Substitutions in a minibinder against an Agrococcus GAD-related protein

The target was a GAD-related domain-containing protein from Agrococcus, possibly a single domain of it. The site combined strands, loops and helices, with several arginines around exposed backbone and leucine side chains. A 64-residue binder met it mainly through its second helix. All structures and binding effects reported here were computed, not measured.

Target sequence: MLEIPDFAPHAPVDAATAAAYEGLVPEEVLELWERYGYGSFGDGFVRVVDPHAYEARIGNLLGKMIGDGRAVPIMVTALADVVLWEPDRGVTGLLLRQRRAVGLGSRPRTLLQLTAKHGRAHLARAFDWAPYPEAVARLGAPAYDEVLAHLPERADEPAPALEALARRAALPTVEALLDRQGPILH

Starting binder: SEKTAEEFIEDLIAELAKAAKQLEEVKAKAEAGASDEELKQLLDKIHYDVSQAKYDVEDAILRR

The starting binder was the first baseline. Every substitution was on the binder, and each mutant was built from and compared with the baseline of the moment.

The first mutant was Glu2→Asn + Leu62→Phe. Glu2, in a loop, formed a salt bridge with target Arg107, while Leu62, late in the second helix, rested on target Gln113 and Leu114. The pair made predicted binding about the same. Asn2 only grazed Arg107, and Phe62 shifted to target Lys117. Binder Glu58 gained a salt bridge with target Arg125, so gains may have offset losses. The baseline stayed.

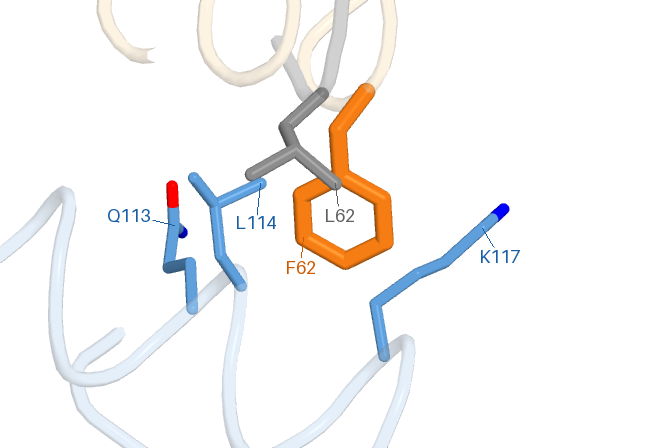
Leu62→Phe beside target Gln113, Leu114 and Lys117, with the old side chain gray, the new one orange and target residues blue. In every panel, a dashed line is a polar contact in that particular model; the text follows the consensus of the predictions, so the two can differ.

Next came Glu58→Gln, at a second-helix position that brushed target Leu114. It did little to predicted binding and was not kept. Gln58 made the same faint contact, suggesting that the negative charge contributed little in this baseline.

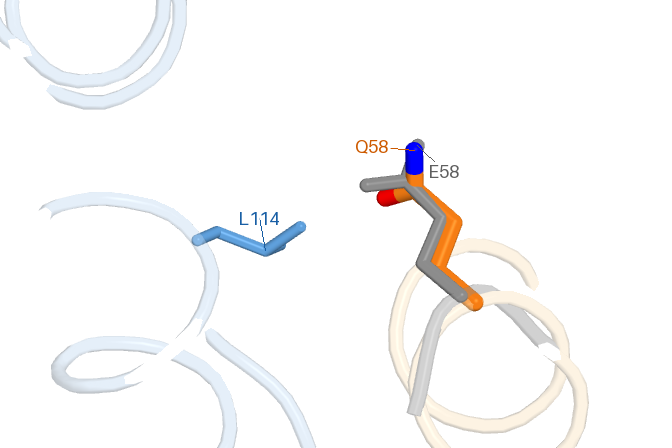
Glu58→Gln near target Leu114.

Tyr48→Glu + Asp56→Pro altered two residues of that helix. Tyr48 lay against target Arg89, Thr92, Ala101, Val102, Gly103 and His186, and hydrogen-bonded to Thr92. Asp56 hydrogen-bonded to target Ser106, including its backbone. Introducing the pair sharply lowered predicted affinity, and it was dropped. The mutant could not be placed reliably on the target. Removing a broad aromatic surface or putting proline inside a helix could each have been responsible.

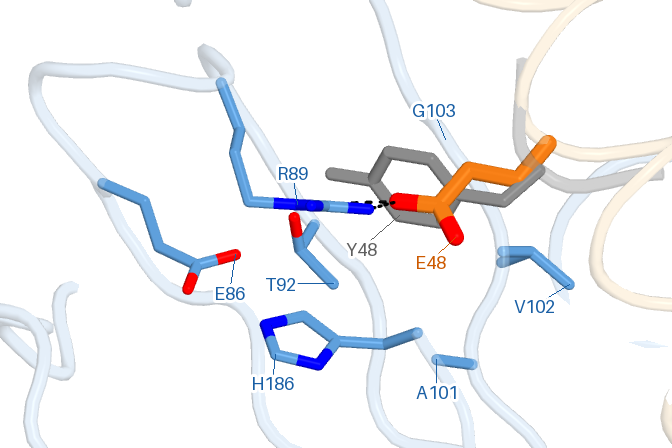
Tyr48→Glu with target Arg89, Thr92, Ala101, Val102, Gly103 and His186.

Tyr55→His changed a mid-helix ring that touched target Gly103, Leu104, Gly105, Thr110, Leu114 and His122. Against the baseline, it was predicted to leave binding essentially unchanged. His55 still touched Leu104, Leu114 and His122 and added a hydrogen bond to the Gly103 backbone, while binder Ser51 lost its own. The smaller ring apparently covered enough of the patch. Tyr55 was retained.

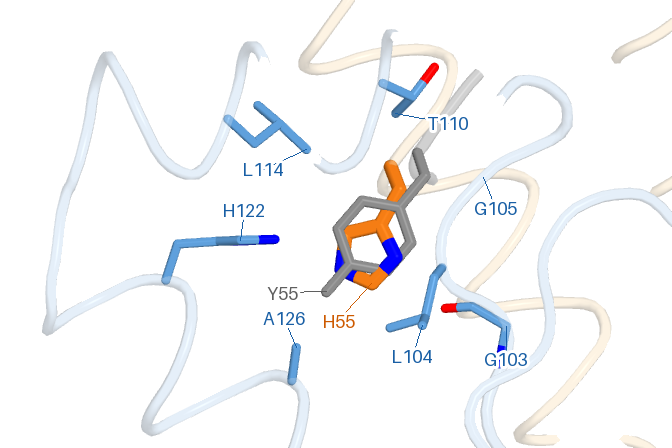
Tyr55→His among target Gly103, Leu104, Leu114 and His122.

Leu62→Met revisited the residue lying on target Gln113 and Leu114. With it, the modelled binder gripped the target about as well as before. Met62 held both contacts and also reached target Thr110, so one flexible nonpolar chain seemed to serve much like another. It was not adopted.

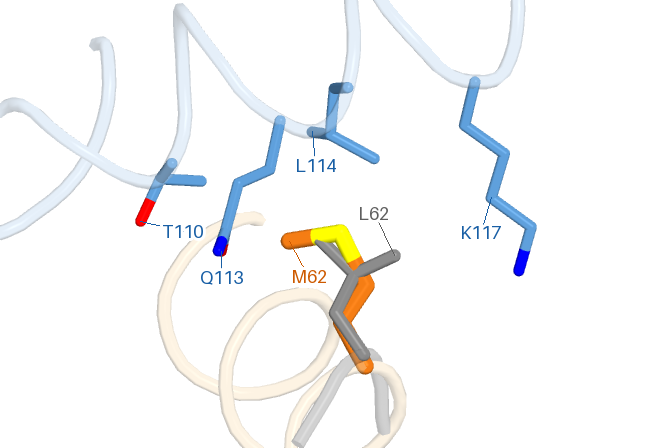
Leu62→Met with target Thr110, Gln113, Leu114 and Lys117.

Arg63→Val was evaluated next. Arg63, near the binder's C-terminus, leaned on target Arg109 and sat close to the like charges of both Arg109 and Arg107. The mutant was predicted to bind about as strongly as the baseline, which stood. Val63 scarcely reached Arg109, and any relief from repulsion may have been cancelled by lost packing.

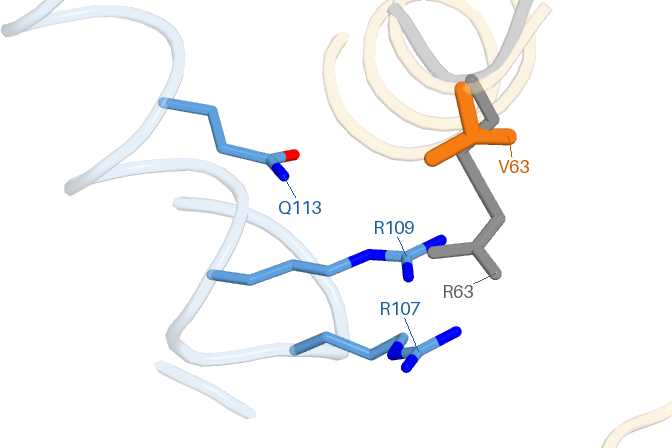
Arg63→Val near target Arg107 and Arg109.

Ser51→His + Tyr55→Val changed neighboring turns of the helix. Ser51 touched target Gly103 and hydrogen-bonded to its backbone, and Tyr55 covered the patch around target Leu104 and Leu114. Together they made no clear difference to predicted binding. His51 kept the hydrogen bond and reached target Val102 and Ala126, while Val55 touched Leu104, Thr110 and Leu114. Added bulk at one position may have compensated for its loss at the other. Neither was carried forward.

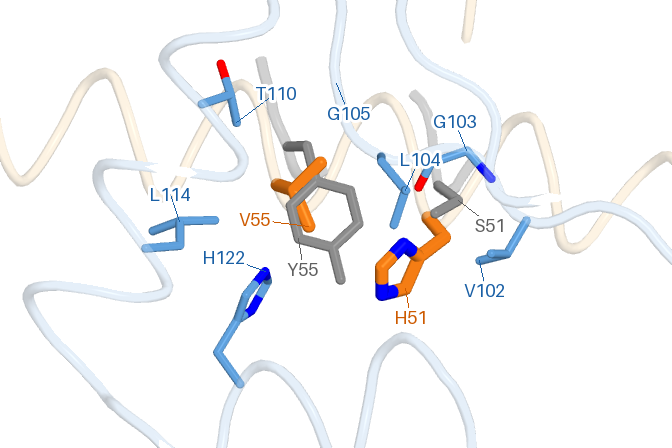
Ser51→His + Tyr55→Val with target Val102, Gly103, Leu104, Thr110 and Leu114.

Then came Lys40→His + Leu62→Ile. Lys40, earlier in the second helix, had no lasting target contact, and Leu62 lay on target Gln113 and Leu114. The pair helped predicted binding and became the baseline. His40 also stayed clear of the target, whereas Ile62 kept both contacts and added target Lys117. A better fit of the branched chain against that target helix was plausible, but neither substitution was tested alone.

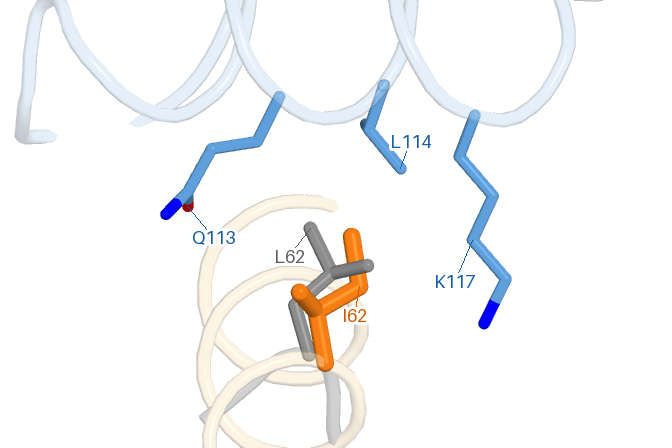
Leu62→Ile against target Gln113, Leu114 and Lys117.

Glu37→Asp + Asp44→Asn followed, both early in the second helix. Glu37 had no consistent partner, while Asp44 formed a salt bridge with target Arg100 in this baseline. Introducing them kept predicted affinity about level. Asp37 paired with target Arg99, and neutral Asn44 merely rested on Arg100, so one salt bridge had perhaps replaced another. The baseline did not change.

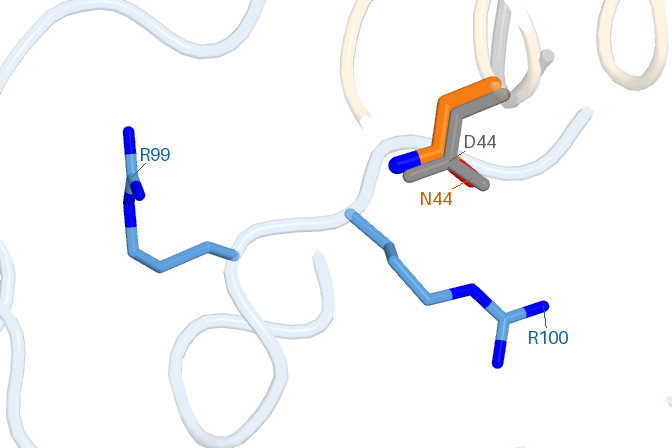
Asp44→Asn near target Arg99 and Arg100.

In Tyr48→Phe + Glu58→Tyr, the original tyrosine spanned the target strands and hydrogen-bonded to target Thr92, and Glu58 now packed against target Leu114. Relative to the baseline, the mutant was predicted to be a far poorer binder and was discarded. Phe48 kept the ring's packing partners but lacked the hydroxyl for Thr92, and Tyr58 still touched Leu114. The missing hydrogen bond was one candidate cause, though the bulk or lost charge at position 58 could also have mattered.

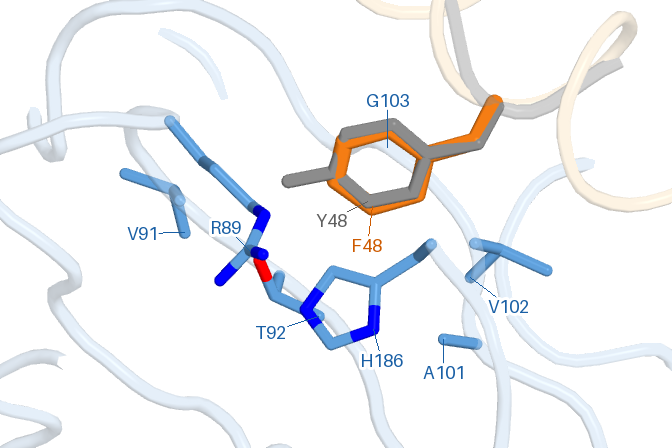
Tyr48→Phe with target Arg89, Thr92, Val102, Gly103 and His186.

Gln52→Ile replaced a mid-helix residue that hydrogen-bonded to the backbone of target Arg89, Leu104 and Gly105 and lay over Gly103 and Gly105. With it, the modelled binder gripped the target better, and this became the baseline. Ile52 gave up the hydrogen bonds but still covered both glycines. Elsewhere, binder Tyr55 reached target Arg125 and binder Asp59 hydrogen-bonded to target Gln113, while Ile62 left Leu114. Glycines leave a strand's surface open, and a nonpolar chain may have sat there more cheaply than an amide that had to shed water.

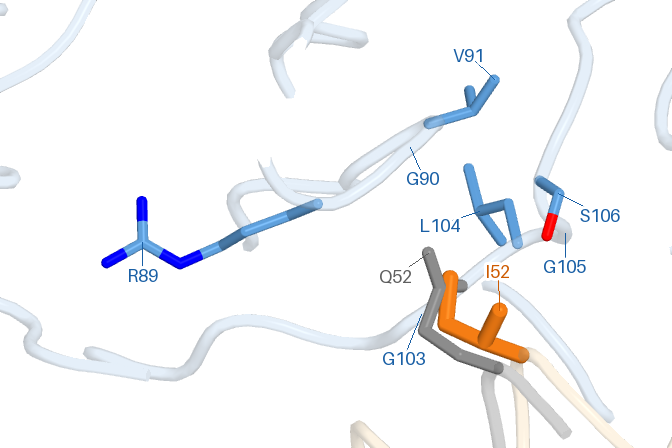
Gln52→Ile with target Arg89, Gly103, Leu104 and Gly105.

Tyr48→Lys + Asp59→Glu was then evaluated. Tyr48 still spanned the strands, and Asp59, further along the helix, had a salt bridge with target Arg109 and hydrogen bonds to target Thr110 and Gln113. This mutant was predicted to bind more weakly than the baseline and was set aside. Lys48 hydrogen-bonded to target Thr92 but no longer packed on Arg89 or Gly103. Glu59 kept the salt bridge and lost both hydrogen bonds. Either loss could have counted.

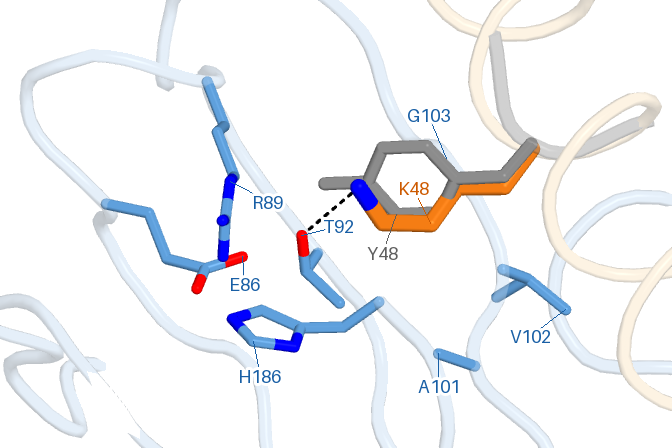
Tyr48→Lys, from the double mutant, with target Arg89, Thr92, Val102, Gly103 and His186.

Tyr48→Lys was also tried alone, replacing the same ring on the strands. It made predicted binding weaker and was not kept. Again the Thr92 hydrogen bond survived while packing on target Arg89 and Gly103 disappeared, so this substitution was enough to hurt without Glu59. A narrow, positive chain probably could not stand in for a flat ring beside an arginine.

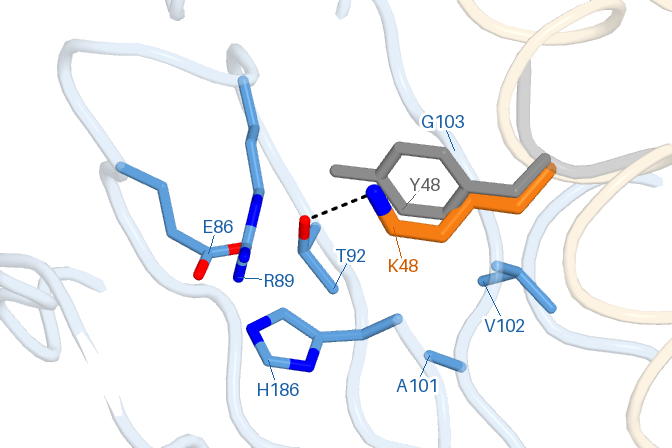
Tyr48→Lys alone, with target Arg89, Thr92, Val102, Gly103 and His186.

Glu58→Arg reversed the charge of a residue that by now both touched target Leu114 and formed a salt bridge with target Arg125. It hurt predicted binding, and Glu58 stayed. Arg58 still touched Leu114 but brought positive charge near Arg125, and binder Tyr55 lost contact with target Gly103 and Arg125. Since glutamine had been tolerated in the starting design, repulsion may have mattered more than the missing acid.

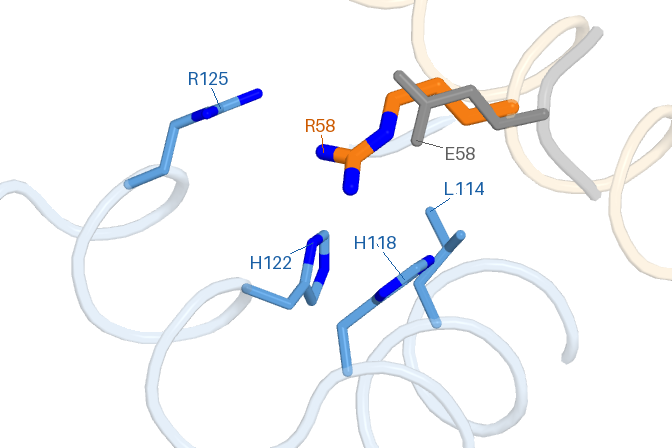
Glu58→Arg with target Leu114, His122 and Arg125.

Ser51→Met + Lys54→Tyr enlarged two mid-helix residues. Ser51 sat against target Gly103, and Lys54 lay near the like charge of target Arg125. Introducing both greatly lowered predicted affinity, and they were rejected. No trustworthy bound arrangement emerged, so contacts could not explain the result. Crowding was possible, although histidine had fitted at position 51 when paired with the smaller Val55.

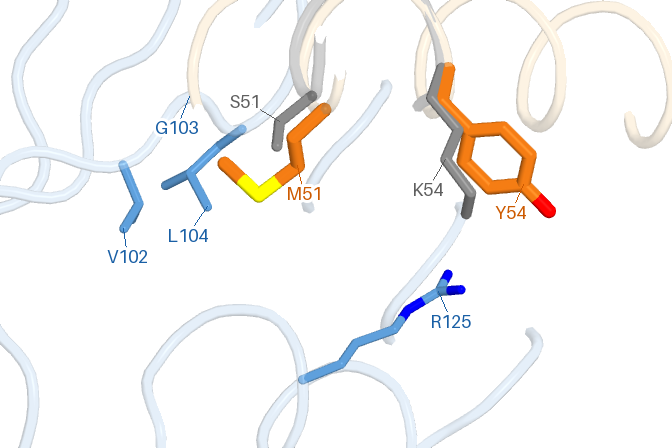
Ser51→Met + Lys54→Tyr laid onto the baseline's pose, with target Val102, Gly103, Leu104 and Arg125.

The best design carried Lys40→His + Gln52→Ile + Leu62→Ile. It was predicted to bind far better than the starting binder, with a confidently modelled interface.

Final binder: SEKTAEEFIEDLIAELAKAAKQLEEVKAKAEAGASDEELHQLLDKIHYDVSIAKYDVEDAIIRR

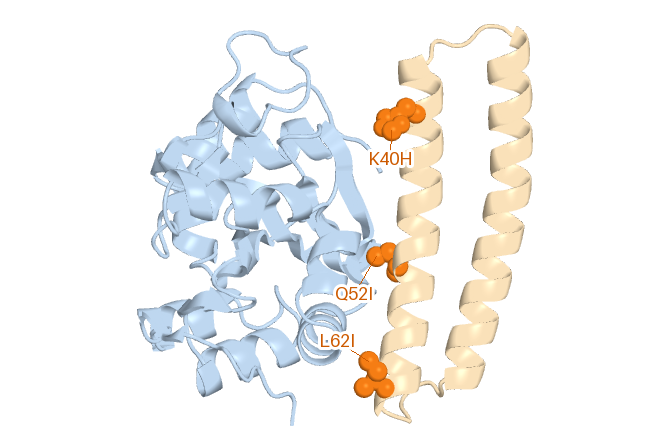
The whole final complex, with the target pale blue, the binder pale orange and side chains that differ from the start as orange spheres.

For this target, the predictions favored a helix laid across the strand around target Gly103 and the neighboring helix. Binder position 48 was best as tyrosine, offering a broad ring and a hydroxyl for target Thr92. Every mutant replacing it fared worse, though only lysine was isolated. Position 52 favored nonpolar isoleucine over the target glycines. Position 55 kept contact with target Leu104 and Leu114 but tolerated smaller side chains. Position 62 accepted several hydrophobic residues, with isoleucine favored in combination with His40.

Binder Asp56 supplied hydrogen bonds to target Ser106, and binder Asp44, Glu58 and Asp59 met target Arg100, Arg125 and Arg109, though not every salt bridge appeared essential. The predictions argued against positive charge at positions 48 and 58 and, less certainly because the substitutions came in pairs, against proline at 56 or enlarging 51 and 54 together.